The surface covered by this binder was a mostly helical patch on a DUF721 domain-containing protein from Terriglobus, where arginines and glutamines lay among a few nonpolar side chains. The binder was an antibody Fv, with its heavy chain (HC) and light chain (LC) each numbered sequentially. Nothing was measured experimentally: all structures and binding effects were computational predictions.

Target sequence: MQTMRDLLRSVLGDSLSALPPVERLAAAWPVAAGSSIAVHSLVARLEGTVVTVHVADRAWLQQLRSMTPQLRGELSRIARVPLTDILFEYSHD

Starting binder: VH: DVQLKQSGSSLVQPSQSLSVTCTVSGFSLTKYTIHWVRQSPGKGLEWLGVIWLDGYTGYNAAFISRLSITKDNSKSQVFFKMNSLQARDTAIYYCARENHGDDDSEPMVYWGQGTSVTVSS VL: DIQVTQTPSSLSASLGGKVTITCKTSQDIDNELAWYQHKPGKGPRLLIHYASKLQPGIPSRFSGSGSGRDYSFSISNLEPEDIATYYCLQYYTLNTFGGGTKLEIK

Co-folded model of the target and the binder:
Amino acid sequence: MQTMRDLLRSVLGDSLSALPPVERLAAAWPVAAGSSIAVHSLVARLEGTVVTVHVADRAWLQQLRSMTPQLRGELSRIARVPLTDILFEYSHD
Amino acid sequence: DVQLKQSGSSLVQPSQSLSVTCTVSGFSLTKYTIHWVRQSPGKGLEWLGVIWLDGYTGYNAAFISRLSITKDNSKSQVFFKMNSLQARDTAIYYCARENHGDDDSEPMVYWGQGTSVTVSS
Amino acid sequence: DIQVTQTPSSLSASLGGKVTITCKTSQDIDNELAWYQHKPGKGPRLLIHYASKLQPGIPSRFSGSGSGRDYSFSISNLEPEDIATYYCLQYYTLNTFGGGTKLEIK
Repeated sequence: MQTMRDLLRSVLGDSLSALPPVERLAAAWPVAAGSSIAVHSLVARLEGTVVTVHVADRAWLQQLRSMTPQLRGELSRIARVPLTDILFEYSHD
Repeated sequence: DVQLKQSGSSLVQPSQSLSVTCTVSGFSLTKYTIHWVRQSPGKGLEWLGVIWLDGYTGYNAAFISRLSITKDNSKSQVFFKMNSLQARDTAIYYCARENHGDDDSEPMVYWGQGTSVTVSS
Repeated sequence: DIQVTQTPSSLSASLGGKVTITCKTSQDIDNELAWYQHKPGKGPRLLIHYASKLQPGIPSRFSGSGSGRDYSFSISNLEPEDIATYYCLQYYTLNTFGGGTKLEIK
């Protein structure tokens, strides 16, 4: 049985198909990462297949970097954008 | 006065489990991460795992199948459990807190006193 | 997991001399490399973080440098209290200690 999160991912992906890739990634980020992570971070840019996410709290950097395989897979699937990596960078805003 | 106090030394029989409690004071587990490290005669310092602010964990790949770290924020306690110990797991086990400042992150800075674990042959 | 190769595994040097230890990582770690001193009967002591930033209270004869995948640590004007085992640590994603360098002073 598909979970509510899986249903939201599917519907969101369909709704985003008209946006440029970086905007699809930005809209998908809160769903892929969850609310506790998304309140501290945002998609900043896409260069090729590498997305950069800015992180507002240094306490989260190591955790997010360790979660890259899972986050990259989910983000790529929801946004329907091929990704080879996520780079997490500290940024005040 | 940041302090990390660990439960005492253990003698463990082969294949049994190790449990170590790290009780912290002077800071909140909701604001700081706790790491576990061991020092063994054969391999020196080895990083074992971490529990982050929201309770998510990261483990050294060599230990992930037998290691579990949990915490109770209200009791200021972190719980380390490792299963299936063998002689090579004889070591001193440490909990440690990282630091983070405005300019950059610092790794493990404050250390517990260590828990000496001997696995009988 | 990021692999860390620390060399050499042991050193012997004279008082007042200088030693250099290196660490190489399997990927770029954005200078998130630390150096620790470990003496028997004591917990590890952080000397340097972020490749080159000296911790408060650590003498300036300790130094670190490097970037990308290649990092170095040096002790100048060696003193008897420097007898220890030294470790690098990458802390970019998870954590990995180097194999350690045992320093002896003649």

At the start, the HC loops lay along target Arg58, Ala59, Trp60, Gln62, Gln63 and Met67, while the LC met Gln62, Arg65 and Ser66. Each variant was built on the best design so far, called the reference, and compared with it.

The binder carrying HC Tyr56→Phe/HC Ser105→Tyr/LC Tyr50→Arg was predicted to outperform the starting design in binding, and became the reference. Tyr56, in CDR-H2, had rested against target Gln63 and Met67; Phe kept only Met67, a suitably nonpolar partner. In CDR-H3, Ser105 had grazed target Arg58, whereas the larger Tyr covered Arg58 and Ala59. Arg50 brought a previously idle CDR-L2 position near target Arg58, despite their like charges. Elsewhere, LC Asp30 and Glu32 gained salt bridges to target Arg65 and Arg58, respectively, and HC Asp103 a hydrogen bond to target Tyr90, while HC Trp52 and LC Thr93 lost contacts. No single mutation could be credited.

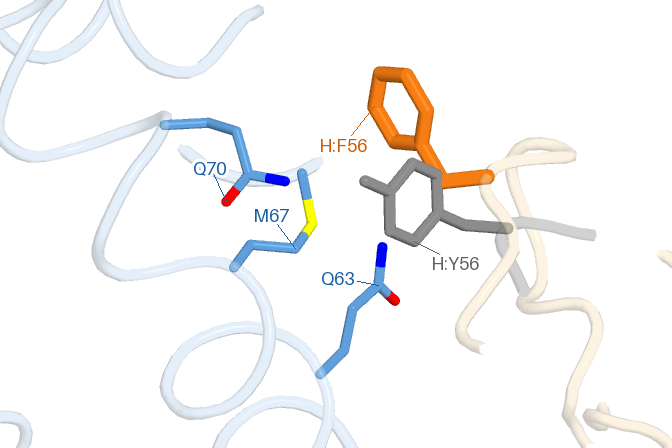
HC Tyr56→Phe near target Gln63, Met67 and Gln70, with the old side chain gray, the new one orange and target residues blue. Dashes in these pictures mark polar contacts in a single prediction; the text goes by what most predictions agree on, which may be fewer bonds.

The HC Asp54→Tyr mutation decreased the binder's predicted affinity and was dropped. Asp54, in CDR-H2, had hydrogen-bonded to target Gln63; Tyr instead leaned on target Trp60. Aromatic contact apparently did not compensate for losing a short, charged hydrogen-bond acceptor.

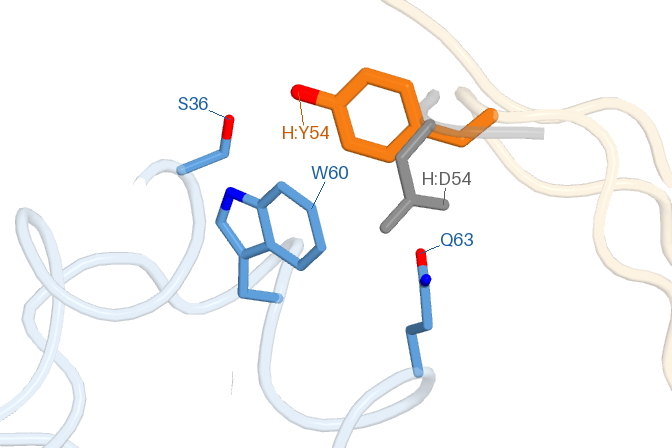
HC Asp54→Tyr near target Ser36, Trp60 and Gln63.

With HC Gly58→Tyr/HC Tyr105→Ser/LC Arg50→Tyr, predicted affinity weakened greatly, and the reference stood. The variant could not be placed reliably on the target, so its contacts were unknown. Two mutations restored starting residues, removing the ring that had covered target Arg58 and Ala59 and the nearby positive charge. The third added bulk at a CDR-H2 glycine with no lasting target contact. Their effects could not be separated.

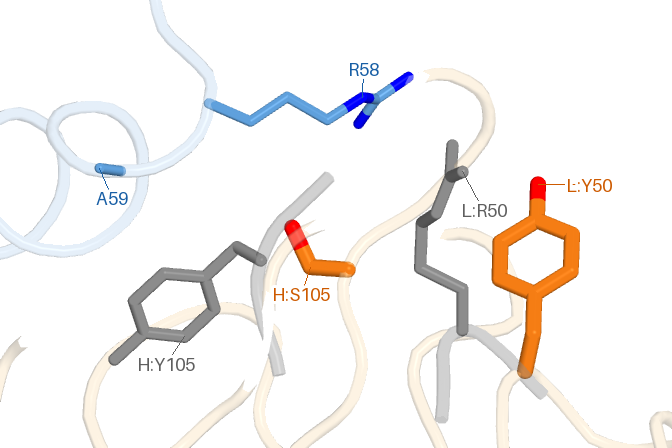
HC Tyr105→Ser/LC Arg50→Tyr near target Arg58 and Ala59.

The variant carrying LC Thr93→Ala was predicted to bind better than the reference, and replaced it. In that reference, Thr93 of CDR-L3 had only brushed target Gln62, Arg65 and Ser66, whereas Ala settled against Arg65. As the only mutation, it accounted for the gain, perhaps because a small methyl group fitted beside the arginine better than a branched, polar side chain.

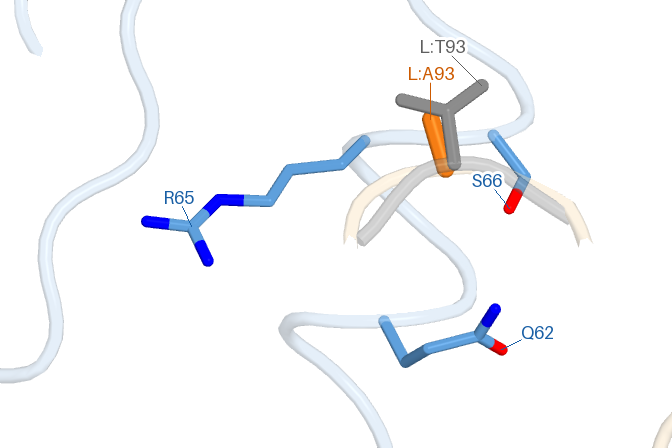
LC Thr93→Ala near target Gln62, Arg65 and Ser66.

The HC Trp52→His mutation sharply decreased computed affinity and was not kept. This CDR-H2 tryptophan had spanned target Gln63, Ser66 and Met67. The smaller His touched Trp60 and Gln63 and hydrogen-bonded to the latter, but the binder shifted. HC Phe56 and LC Ala93 gained contacts, while HC Asp54, His100 and Asp103 lost theirs with target Gln63, Ala59 and Tyr90, respectively. The broad indole ring probably helped hold the whole binder in position.

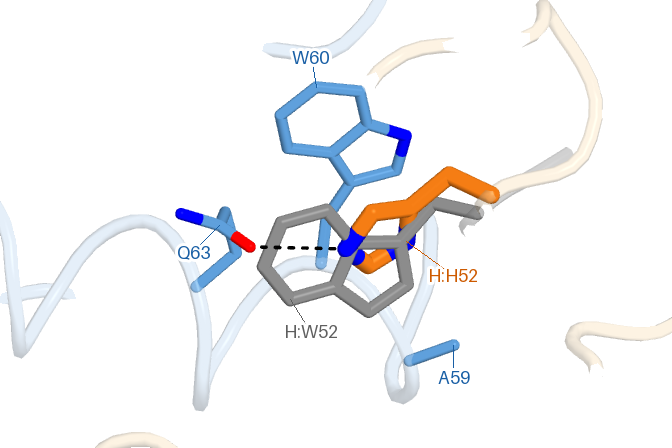
HC Trp52→His near target Ala59, Trp60 and Gln63, with the old binder laid onto the new pose.

With HC Leu53→Pro/LC Glu32→Asp, predicted affinity improved, and both mutations were carried forward. Leu53, in CDR-H2, had lain against target Trp60, while Pro made no persistent contact. Glu32, in CDR-L1, had formed salt bridges with target Arg58 and Arg65; the shorter Asp kept only Arg65. These losses did not explain the gain. Proline might have stiffened its loop, but neither mutation was tested alone.

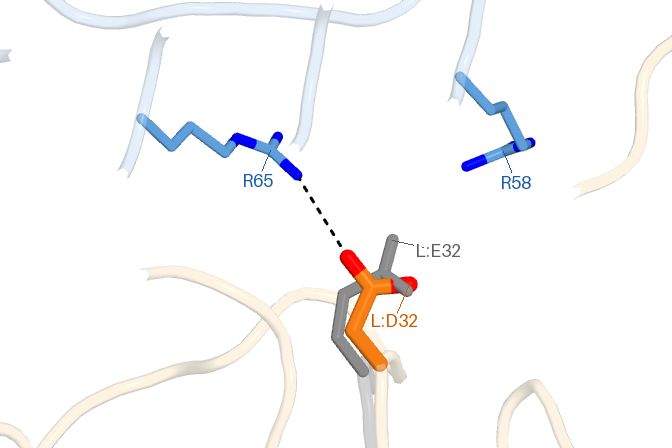
LC Glu32→Asp near target Arg58 and Arg65.

The binder carrying HC Asp103→Tyr/LC Arg50→Gln/LC Tyr92→Trp was predicted to bind far worse than the reference and was set aside. Asp103, in CDR-H3, had by then been resting against target His92 and hydrogen-bonding to it; Tyr merely skimmed target Arg58 and Tyr90. Gln50 removed the like charge near Arg58 but made little contact, and Trp92 in CDR-L3 lay against target Arg65 as Tyr had. LC Asp30 also lost its salt bridge to Arg65. The missing polar interactions plausibly contributed to the decline.

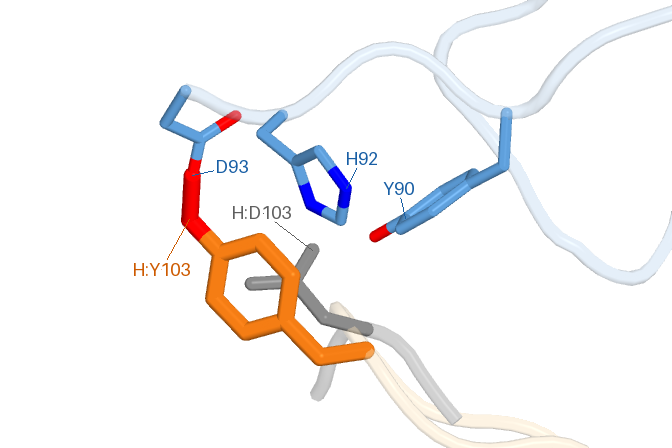
HC Asp103→Tyr near target Tyr90, His92 and Asp93.

Together, HC Asp103→Thr/HC Tyr105→Pro decreased predicted affinity, and neither was retained. Thr103 gave up target His92, and Pro105 kept target Arg58 and Ala59 but no longer reached Gln62. HC Asp104 gained a salt bridge to Arg58 and LC Asn95 a hydrogen bond to Gln62. These apparently did not offset the losses, which extended to HC His100 against Ala59, the LC Asp30 salt bridge and the LC Tyr91 backbone bond to Gln62.

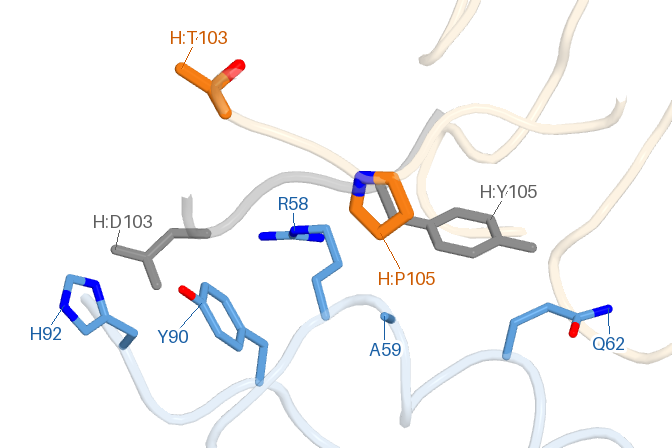
HC Asp103→Thr/HC Tyr105→Pro near target Arg58, Ala59, Gln62, Tyr90 and His92.

With HC Asp54→Tyr/LC Asp30→Tyr/LC Leu94→Asn, computed affinity fell steeply, leaving the reference in place. Tyr54 again abandoned target Gln63, this time for Ser36 and Trp60. In CDR-L1, Tyr30 made no lasting contact where Asp had paired with target Arg65. In CDR-L3, Asn94 preserved the backbone hydrogen bonds to target Gln62 and Ser66 but lost leucine's close fit against Ser66. Although HC Asp103 gained a backbone bond to target Arg58, each mutation had removed an interaction, and the costs may have accumulated.

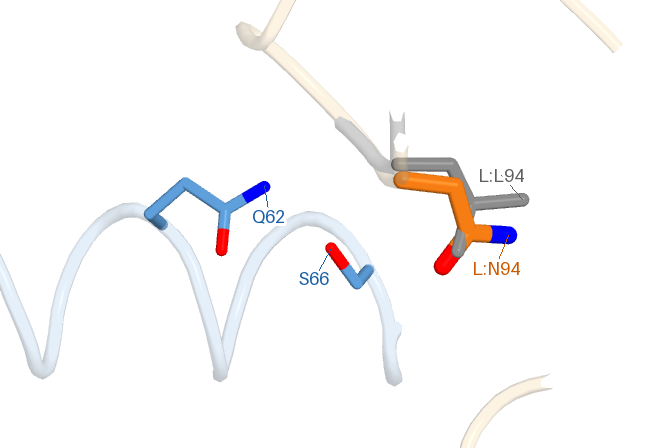
LC Leu94→Asn near target Gln62 and Ser66.

The variant carrying HC Asp54→Glu/LC Arg50→Tyr/LC Leu94→Ala was predicted to fall far short of the reference and was discarded. Glu54 kept the hydrogen bond to target Gln63 and also touched Trp60, while Tyr50 hardly reached target Arg58. Ala94, like Asn, retained the backbone bonds without nestling against target Ser66. LC Asp32 gained a salt bridge to Arg58, but LC Asp30 lost its bridge to Arg65, and HC Asp103 loosened against target His92. Preserving the hydrogen bonds at the mutated positions was evidently insufficient.

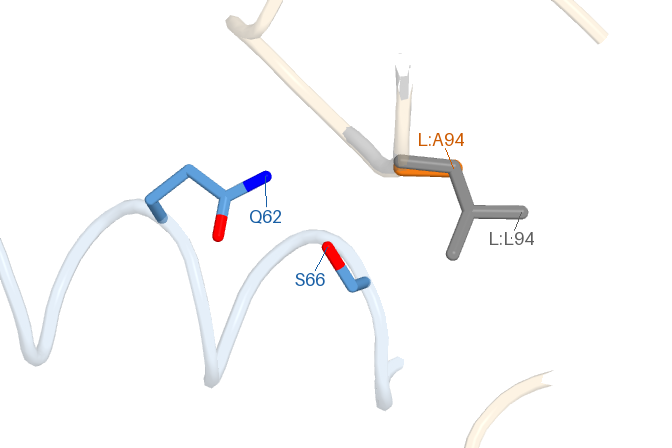
LC Leu94→Ala near target Gln62 and Ser66.

The HC Tyr105→His/LC Tyr92→Lys mutations lowered predicted affinity and were not adopted. His105 still met target Arg58, Ala59 and Gln62, and Lys92 still lay along target Arg65; only the close fit of HC Asp103 against target His92 disappeared. The contacts therefore explained little, although a smaller ring offers less surface and lysine placed a positive charge beside an arginine.

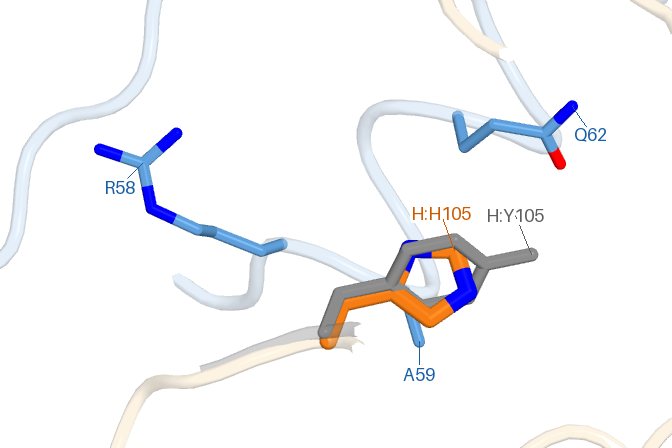
HC Tyr105→His near target Arg58, Ala59 and Gln62.

With HC Pro53→Asp/LC Ala93→Ser, predicted affinity weakened, so the reference was unchanged. Asp53 just reached target Gln63, where Pro had made no regular contact. Ser93 stayed against target Arg65 and added a hydrogen bond to its backbone, while HC Trp52 lost target Met67. The result was consistent with position 93 preferring Ala to hydroxyl-bearing Ser or Thr, but losing the proline could equally have been responsible.

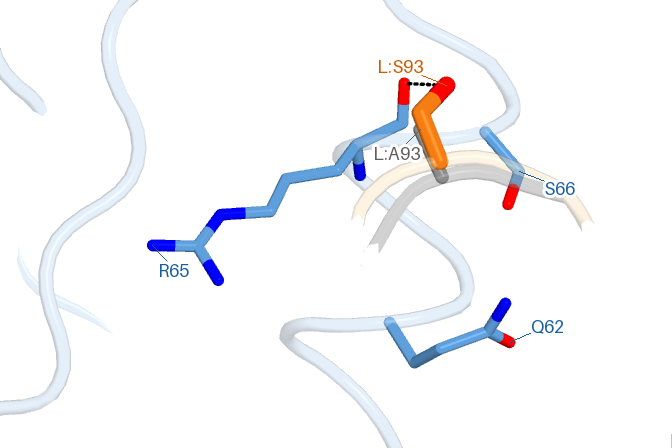
LC Ala93→Ser near target Gln62, Arg65 and Ser66.

The binder carrying HC Asp54→Arg/LC Asp32→Tyr was predicted to underperform the reference by a wide margin and was dropped. No dependable binding position emerged. The replaced aspartates had bonded to target Gln63 and Arg65, respectively, and exchanging both for bulky residues, one positively charged, probably suited this arginine-bearing surface poorly.

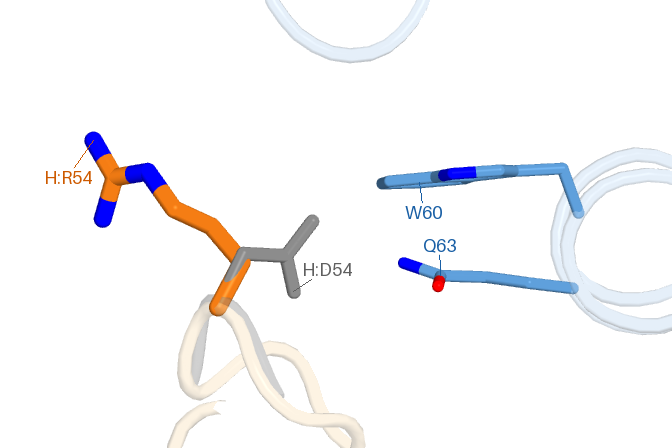
HC Asp54→Arg near target Trp60 and Gln63, with the variant laid onto the earlier design's pose.

The LC Asp32→Asn/LC Tyr91→Leu mutations decreased modelled affinity and were left behind. Asn32, similar in size to Asp but neutral, lost the salt bridge and scarcely met target Arg65. Leu91, in CDR-L3, kept the backbone hydrogen bond to target Gln62. HC Asp103 loosened against target His92 and gained a backbone bond to Arg58. The missing charge was a likely cause, though it was not isolated.

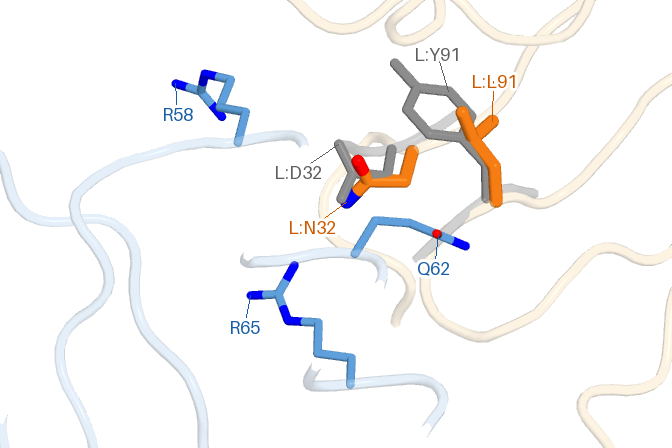
LC Asp32→Asn/LC Tyr91→Leu near target Arg58, Gln62 and Arg65.

With HC Asp104→Tyr, predicted affinity stayed about the same, and the reference was retained. Both side chains only glanced off target Arg58, suggesting that this CDR-H3 position was peripheral. HC Asp103 lost its close fit against target His92 while keeping the hydrogen bond, so that fit seemed to matter little by itself.

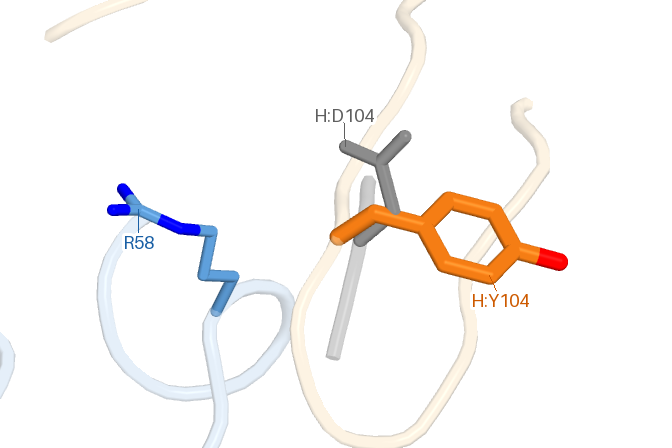
HC Asp104→Tyr near target Arg58.

The variant carrying HC Asp54→Asn/HC Phe56→Tyr/LC Asp32→Tyr was predicted to bind much worse than the reference and was not kept. Asn54 maintained the hydrogen bond to target Gln63, and Tyr56 remained against target Met67. Tyr32 traded the Arg65 salt bridge for a hydrogen bond to target Arg58. LC Asn95 gained a bond to target Gln62, but LC Asp30 lost Arg65, and HC His100 and Asp103 loosened against target Ala59 and His92. Leaving Arg65 without its acidic partners plausibly contributed.

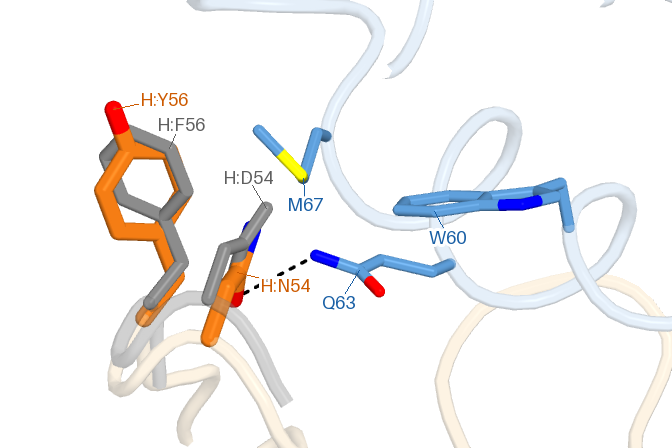
HC Asp54→Asn/HC Phe56→Tyr near target Trp60, Gln63 and Met67.

The best design overall thus combined HC Leu53→Pro/Tyr56→Phe/Ser105→Tyr with LC Glu32→Asp/Tyr50→Arg/Thr93→Ala. It was predicted to bind far better than the starting design, with a confidently modelled interface.

Final binder: VH: DVQLKQSGSSLVQPSQSLSVTCTVSGFSLTKYTIHWVRQSPGKGLEWLGVIWPDGFTGYNAAFISRLSITKDNSKSQVFFKMNSLQARDTAIYYCARENHGDDDYEPMVYWGQGTSVTVSS VL: DIQVTQTPSSLSASLGGKVTITCKTSQDIDNDLAWYQHKPGKGPRLLIHRASKLQPGIPSRFSGSGSGRDYSFSISNLEPEDIATYYCLQYYALNTFGGGTKLEIK

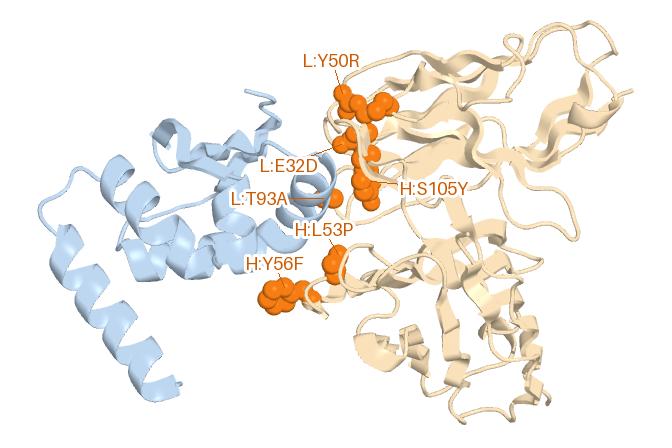
The whole final complex, with the target pale blue, the binder pale orange and side chains that differ from the start as orange spheres.

The predictions favored a binder that surrounded target Arg65 with acidic residues at LC 30 and 32, a tyrosine at LC 92 and a small alanine at LC 93. Target Gln62 and Ser66 were met by the CDR-L3 backbone, with LC Leu94 adding nonpolar contact. On the HC, the favored pattern was a broad Trp52 across target Gln63, Ser66 and Met67, Phe56 beside Met67, Asp54 bonding to Gln63, Asp103 bonding to His92, and Tyr105 over Arg58, Ala59 and Gln62. HC Pro53 and LC Arg50 belonged to the best design without a clear explanation from their contacts.

Single mutations gave the firmest evidence, favoring Trp over His at HC 52, Asp over Tyr at HC 54 and Ala over Thr at LC 93; the other preferences rested on combined mutations. The predictions argued against shrinking the aromatic residues at HC 52 and 105, removing the acidic partners of target Arg65, or replacing HC Asp54 or Asp103.